Biochemist: The target is a DUF4840 domain-containing protein from Schleiferiaceae.

Target sequence: MKKFSSFLFIVFLALSTACRKRVEYVYLEPPKALSERLPGDWKPSFVTYSTQVDLSSQGLPPVTVSGITENPNGNMRAEREPKNMNFQLQFSASVDLGFGLPIPIPVNINITGTYLISNDEKTVTLTQSNGSTLNFRVLTNEFNVQVWRTTYPFQAPLLGSLPIDMIITLVKTN

Starting minibinder: NDDDEEIAKKIKMLKRMISLAIRIVKAYIKELKASGDDDDDDDMIEKFKEYEEILKKLLEVADELDKKYEKRIKKEKQ

Structural biologist: The structures and binding changes all come from a computational model, not from measurement.

Biochemist: Does p.Leu58Lys, in the binder's second helix, compromise predicted recognition of the target?

Structural biologist: No, predicted recognition is about the same. Leucine rests against target Phe99, whereas lysine lies against target Leu101. The hydrocarbon stretch of lysine may be an adequate substitute here. The starting design remains the current lead.

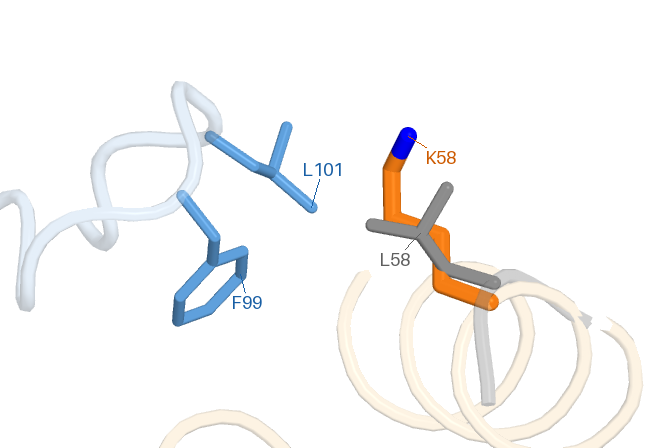
Binder p.Leu58Lys near target Phe99 and Leu101, with the old side chain gray, the new one orange and target residues blue. Only one of the repeated predictions is pictured each time, with dashes for its possible hydrogen bonds; a bond that most other predictions lack is treated as absent in the text.

Biochemist: Can you tell me whether p.Leu14Trp, in the first helix, makes this a weaker binder in the model?

Structural biologist: Not weaker, just equivalent in the model, so it is not kept. Leucine sits against target Phe99, which tryptophan only grazes. Elsewhere, binder Met17 gains target Leu55 and Leu97, binder Tyr51 hydrogen-bonds to the target's Pro102 backbone, and binder Leu20 loses target Leu97. These shifts may cancel out.

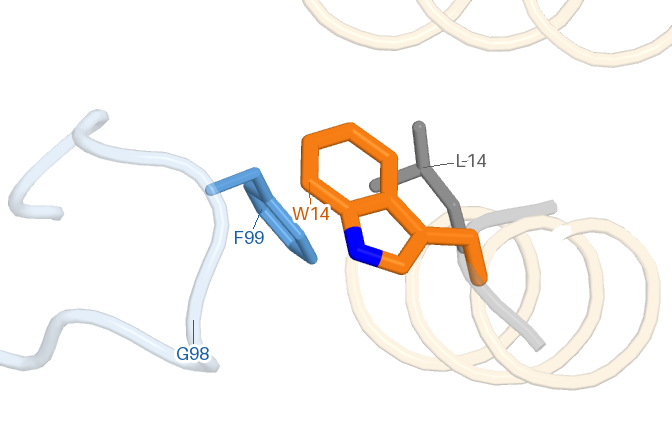
Binder p.Leu14Trp beside target Gly98 and Phe99.

Biochemist: Should p.Arg16Lys, in the first helix, be avoided?

Structural biologist: Not necessarily; it is predicted to be neutral. Arginine's hydrogen bond to the backbone of target Gly59 gives way to lysine packing against target Leu60, which suggests that bond is replaceable. The current lead stays.

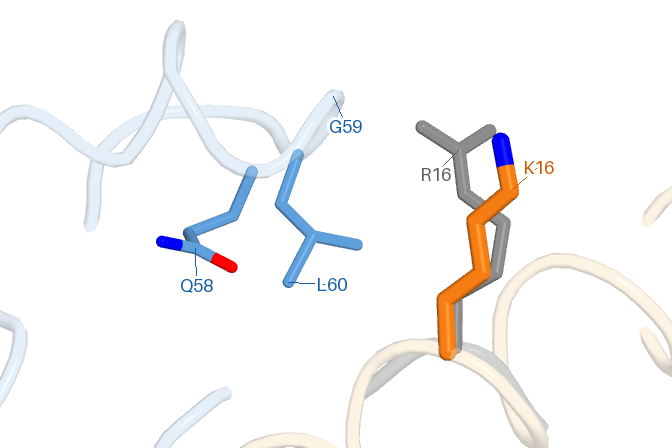
Binder p.Arg16Lys with target Gln58, Gly59 and Leu60.

Biochemist: Do p.Leu14Met and p.Arg16Tyr together compromise modelled recognition?

Structural biologist: Yes, modelled recognition is severely compromised, and both are dropped. In the current lead, these first-helix positions touch target Phe99 and the Gly59 backbone, respectively. The mutant cannot be placed reliably on the target, so contacts offer no explanation, and neither mutation can be blamed alone.

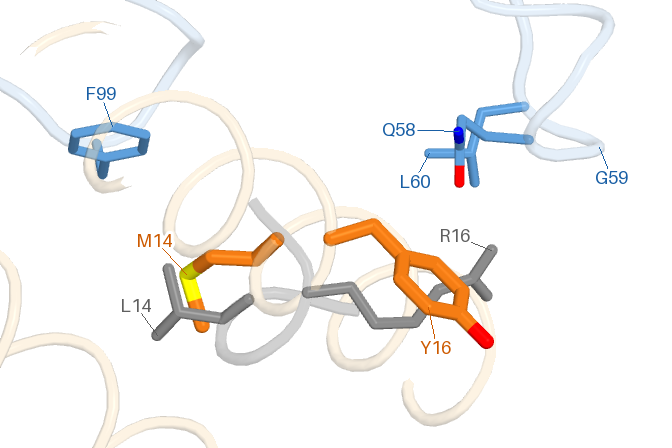
Binder p.Leu14Met and p.Arg16Tyr with target Gln58, Gly59, Leu60 and Phe99.

Biochemist: I wonder whether p.Phe48Tyr, in the second helix, weakens predicted binding.

Structural biologist: It is predicted to be stronger, in fact. Phenylalanine only brushes target Ile103, Pro104 and Pro106. Tyrosine settles against Pro104 and hydrogen-bonds to its backbone, so the added hydroxyl plausibly anchors a loosely placed ring. Binder Leu20 also shifts from target Leu55 and Leu60 to Leu158, while binder Arg23 and Ile24 gain target Leu158 and Ile103, respectively. This becomes the current lead.

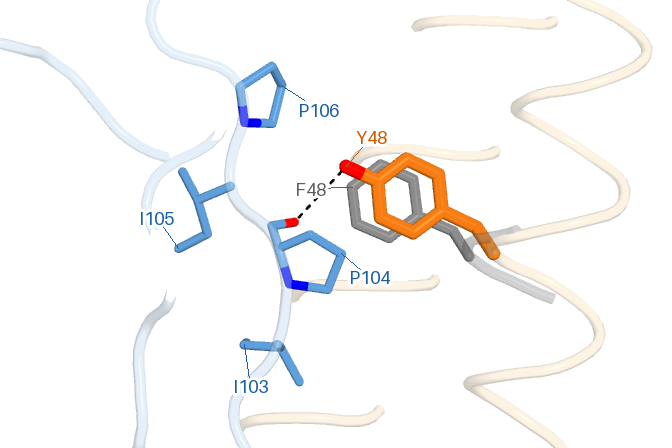
Binder p.Phe48Tyr beside target Ile103, Pro104, Ile105 and Pro106.

Biochemist: Should p.Leu20Tyr, in the first helix, be avoided?

Structural biologist: Yes, predicted binding drops. Leucine nestles among target Gln58, Leu97 and Leu158. Tyrosine meets target Leu55, Gln58 and Leu159 and hydrogen-bonds to the Leu158 backbone. Binder Ala27 gains target Leu158, but binder Arg23 and Ile24 lose their newly acquired contacts. The larger ring may disturb the surrounding fit, and leucine stays.

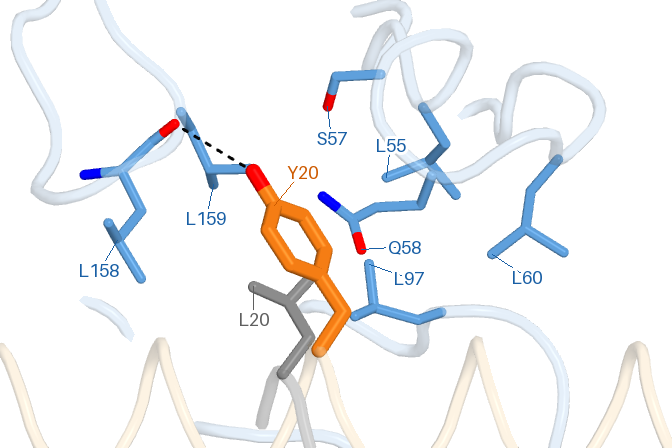
Binder p.Leu20Tyr among target Leu55, Gln58, Leu97, Leu158 and Leu159.

Biochemist: Does p.Met17Gln, also in the first helix, compromise computed recognition?

Structural biologist: No, computed recognition improves. Methionine touches target Leu60, Pro61, Gly98 and Phe99. Glutamine gives up Pro61, keeps the rest and adds a hydrogen bond to the backbone of target Leu97. Even a hydrophobic loop has polar backbone groups, and the amide probably helps by satisfying one with little loss of packing. The mutation joins p.Phe48Tyr in the current lead.

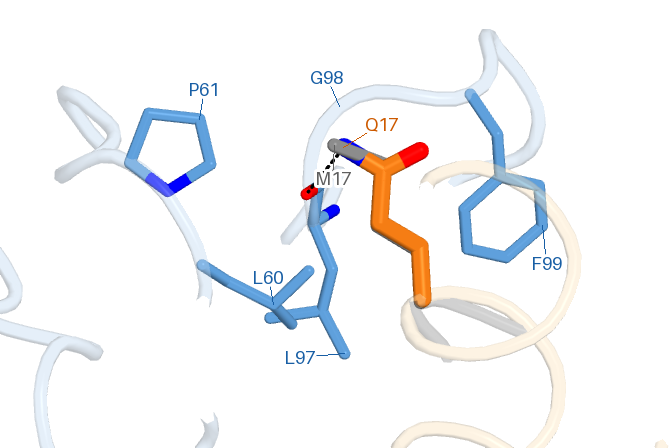
Binder p.Met17Gln with target Leu60, Pro61, Leu97, Gly98 and Phe99.

Biochemist: Might you tell me whether p.Leu20Ile with p.Arg23Met, both in the first helix, gives a weaker predicted binder?

Structural biologist: Yes, a weaker one by prediction, so neither is kept. Isoleucine retains target Gln58 and Leu97 but trades Leu158 for Leu60. Methionine keeps arginine's contact with target Leu158 but lacks its hydrogen bond to Gln58, and binder Arg16 loses its bond to target Gly59. Lost polar contacts may contribute, though this step does not separate the mutations.

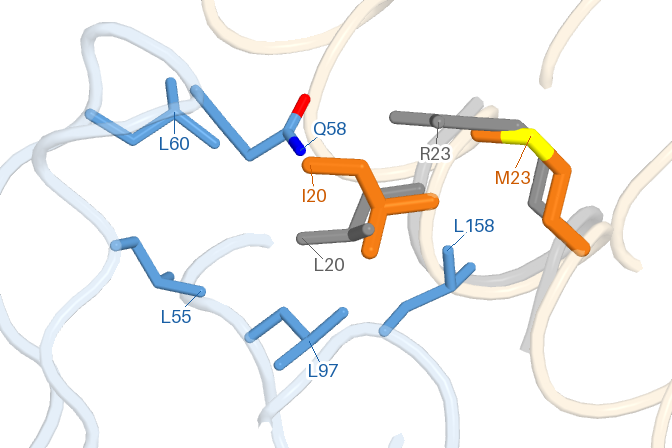
Binder p.Leu20Ile and p.Arg23Met with target Gln58, Leu60, Leu97 and Leu158.

Biochemist: Should p.Gln17Ile be avoided?

Structural biologist: Yes, modelled binding drops sharply. Isoleucine lies against target Leu60, Leu97 and Phe99, but loses Gly98 and cannot make glutamine's hydrogen bond to the Leu97 backbone. Despite gains elsewhere, binder Ile24 and Tyr51 also lose target Ile103. The site seems to prefer a flexible side chain with a polar tip, and Gln17 stays.

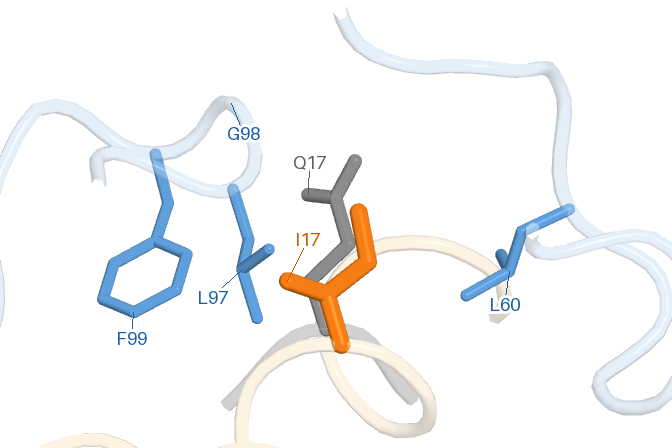
Binder p.Gln17Ile with target Leu60, Leu97, Gly98 and Phe99.

Biochemist: Do the first-helix mutations p.Ala21Val and p.Ile24Met compromise predicted recognition?

Structural biologist: Yes, predicted recognition suffers greatly. Alanine touches target Phe99, and valine adds Leu97 and Ile103. Isoleucine spans target Ile103, Leu158 and Leu159, whereas methionine reaches only Leu159. Binder Leu20, Val25 and Tyr48 lose packing too. Crowding by valine, poorer bridging by methionine, or both could be responsible. The pair is discarded.

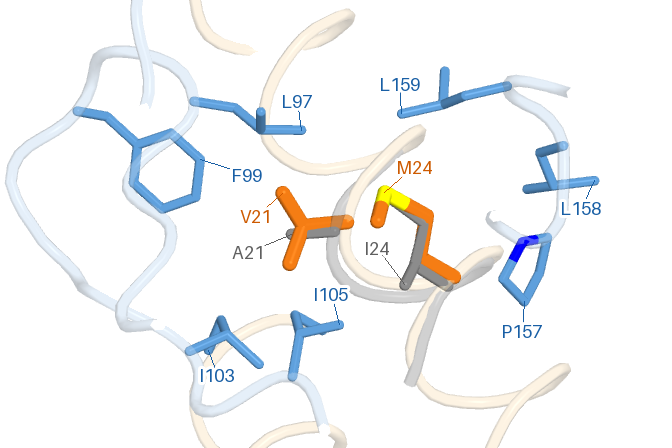
Binder p.Ala21Val and p.Ile24Met with target Leu97, Phe99, Ile103, Leu158 and Leu159.

Biochemist: Can you tell me if p.Ile54Val, in the second helix, is expected to weaken binding?

Structural biologist: Expected binding is no weaker, just equivalent. Both side chains merely skim target Leu101, which may be why trimming a carbon matters little. Binder Ala21 picks up target Ile103, but the current lead is unchanged.

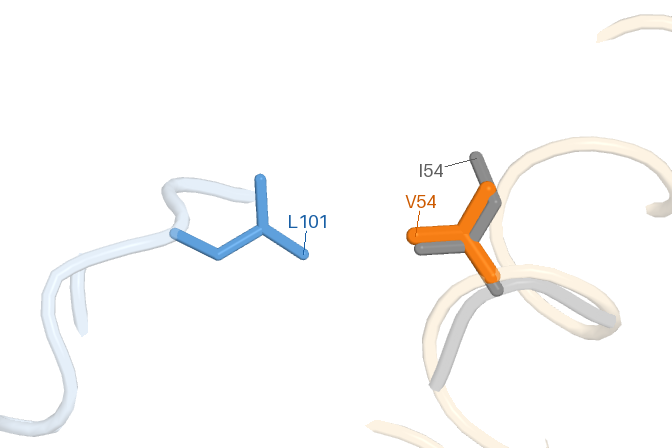
Binder p.Ile54Val near target Leu101.

Biochemist: Should p.Leu55Asp, next along that helix, be avoided?

Structural biologist: Not necessarily; the prediction is neutral. Leucine leans on target Phe99, while aspartate hardly reaches Phe99 or Leu101. Burying a charge is usually costly, so this position is probably peripheral enough to stay hydrated. The mutation is not carried forward.

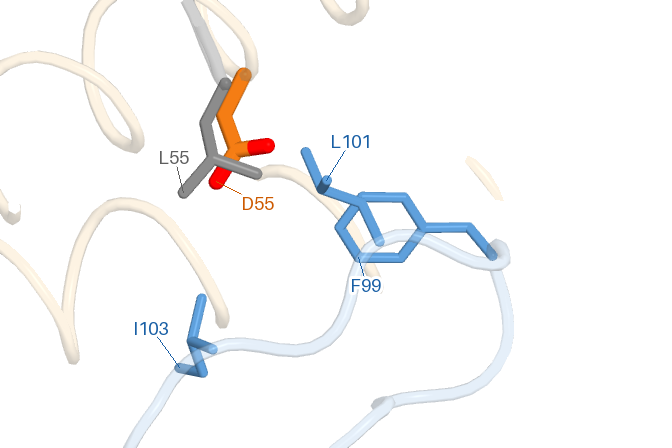
Binder p.Leu55Asp near target Phe99, Leu101 and Ile103.

Biochemist: Does combining p.Gln17Trp and p.Arg23Tyr compromise recognition in the model?

Structural biologist: Yes, modelled recognition is far poorer, and the current lead stands. The original side chains hydrogen-bond to the target's Leu97 backbone and Gln58, respectively. Bulky rings may fit these sites badly, but no trustworthy bound arrangement emerges to show that or to apportion blame.

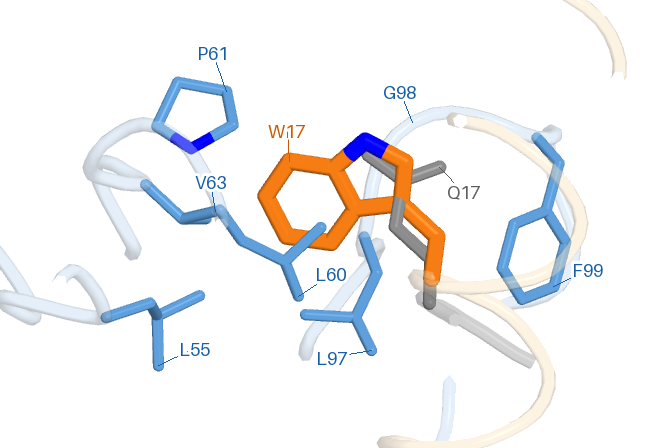
Binder p.Gln17Trp with target Leu60, Pro61, Leu97, Gly98 and Phe99.

Biochemist: I wonder whether p.Leu32Tyr in the first helix, with p.Leu55Ala in the second, weakens computed binding.

Structural biologist: Computed binding is stronger, in fact, and both enter the current lead. Binder Leu32 has no consistent contact, and tyrosine just grazes target Pro106. Alanine gives up leucine's packing against target Phe99 and only brushes Leu101. Meanwhile, binder Tyr51 leaves target Pro104 to lie against Leu101 and hydrogen-bond to its backbone, and target Ile103 meets binder Ala21 instead of Val25. The benefit may come from this rearrangement, but neither mutation can take the credit alone.

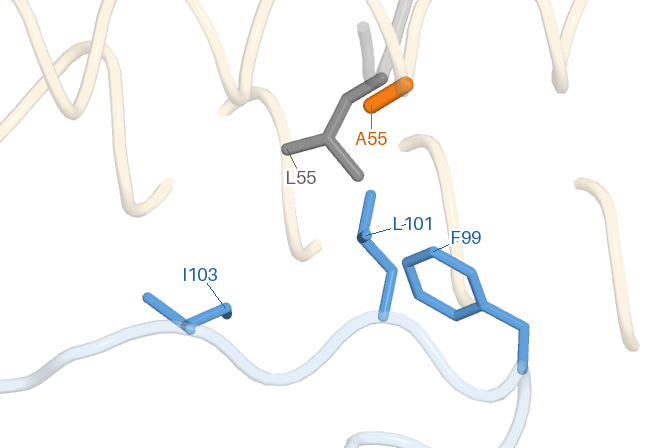
Binder p.Leu55Ala near target Phe99, Leu101 and Ile103.

Biochemist: Should the second-helix pair p.Asp42Leu and p.Lys47Met be avoided?

Structural biologist: Not necessarily; together they are predicted to be neutral. Position 42 makes no lasting target contact either way. Methionine reaches target Pro104 where lysine has no stable partner, but that extra packing apparently adds little. Neither is kept.

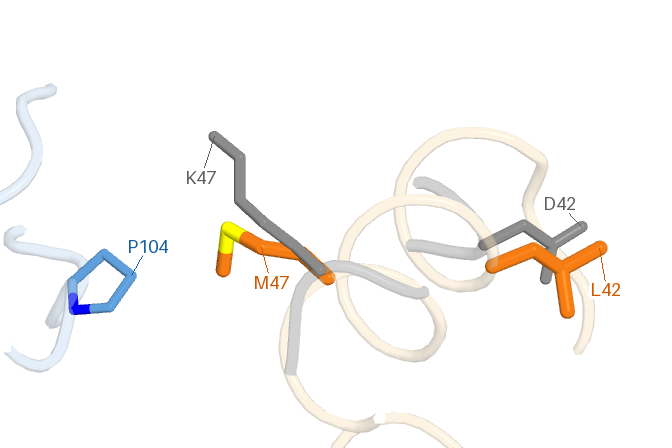
Binder p.Asp42Leu and p.Lys47Met with target Pro104.

Biochemist: Does p.Arg16Gly compromise predicted recognition?

Structural biologist: No, predicted recognition is essentially unaffected. Arginine bonds to the target's Gly59 backbone and rests on Leu60, while glycine scarcely touches Leu60. Binder Leu20 gains contact with target Leu60, perhaps compensating. As with lysine, the hydrogen bond looks dispensable, though the current lead retains Arg16.

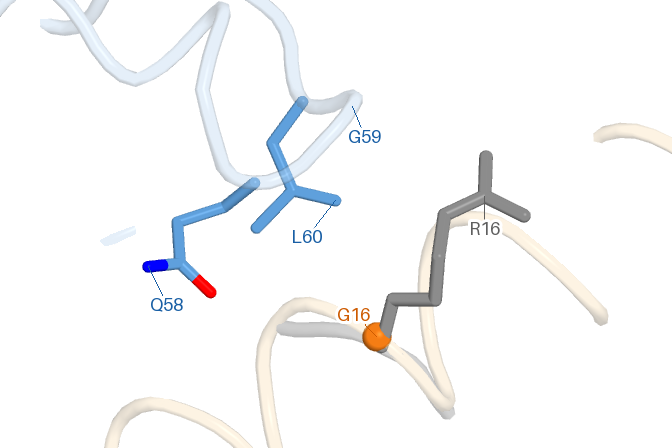
Binder p.Arg16Gly beside target Gln58, Gly59 and Leu60.

Biochemist: Could you tell me whether p.Leu20Lys makes a weaker binder in the model?

Structural biologist: Yes, the modelled binder is weaker. Lysine keeps leucine's target partners, adds Leu60, and hydrogen-bonds to target Gln58 and the Leu158 backbone. However, binder Arg23 loses its own bond to Gln58, and binder Arg16 and Gln17 lose target Leu60. Lysine may displace its neighbours while bringing charge into a greasy site. Leucine stays.

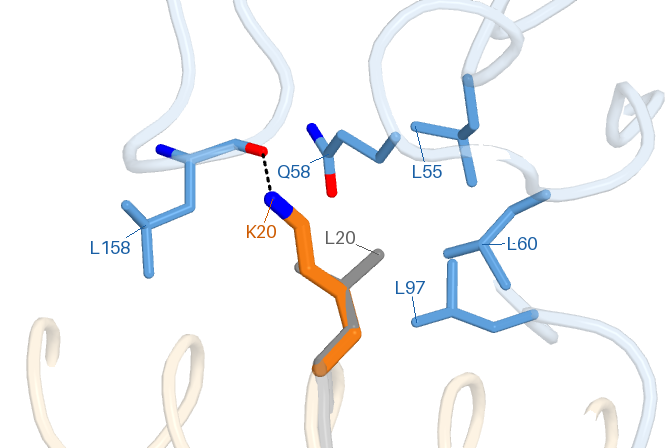
Binder p.Leu20Lys among target Leu55, Gln58, Leu60, Leu97 and Leu158.

Biochemist: Should p.Asp43Ala, in the second helix, be avoided?

Structural biologist: Not necessarily; it is neutral in the prediction. Neither side chain engages the target steadily, which probably explains why removing the charge matters little. It is not adopted.

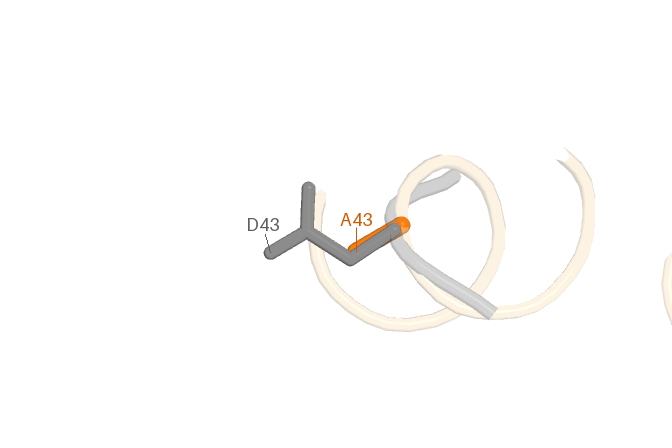
Binder p.Asp43Ala, with no target residue close enough to be drawn.

Biochemist: Which design comes out best overall?

Structural biologist: The one carrying p.Met17Gln, p.Leu32Tyr, p.Phe48Tyr and p.Leu55Ala. It is predicted to bind far better than the starting design, with a confidently modelled interface.

Final sequence: NDDDEEIAKKIKMLKRQISLAIRIVKAYIKEYKASGDDDDDDDMIEKYKEYEEIAKKLLEVADELDKKYEKRIKKEKQ

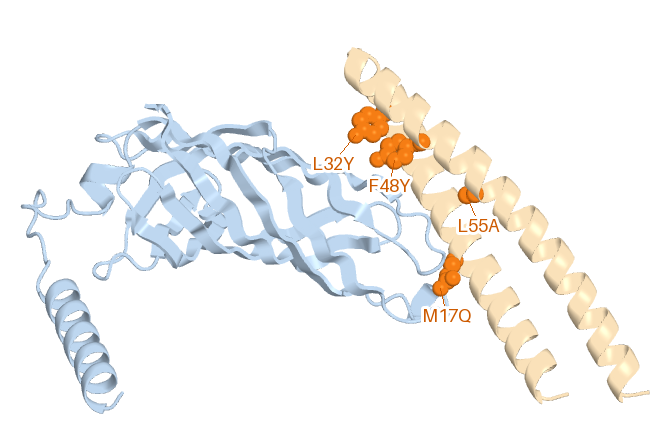
The final complex, with the target pale blue, the binder pale orange and side chains that differ from the start as orange spheres.

Biochemist: What does this target want from a binder?

Structural biologist: The predictions favor a closely fitted hydrophobic face with well-placed hydrogen bonds to the target's backbone. On the binder's first helix, Leu20, Ala21, Ile24 and Tyr28 cover a surface that includes target Leu97, Phe99, Ile103, Ile105 and Pro157 to Leu159. Binder Leu14, Ile18 and Leu58 add nonpolar packing around target Phe99, and binder Arg23 bonds to target Gln58.

The clearest preferences are glutamine at binder position 17 and tyrosine at 48, which combine packing with bonds to the backbone of target Leu97 and Pro104. Binder Tyr51 does likewise at target Leu101 when Tyr32 and Ala55 are present, though those two are supported only as a pair.

The predictions argue against isoleucine at binder position 17 and against tyrosine or lysine at 20, where new hydrogen bonds come with lost neighbouring contacts. They also disfavor the binder pairs Ile20 with Met23, Val21 with Met24, Trp17 with Tyr23, and Met14 with Tyr16. Binder positions 14, 16, 43, 54, 55 and 58 tolerate the single mutations tried, but that last pair warns against assuming that tolerant positions accept anything.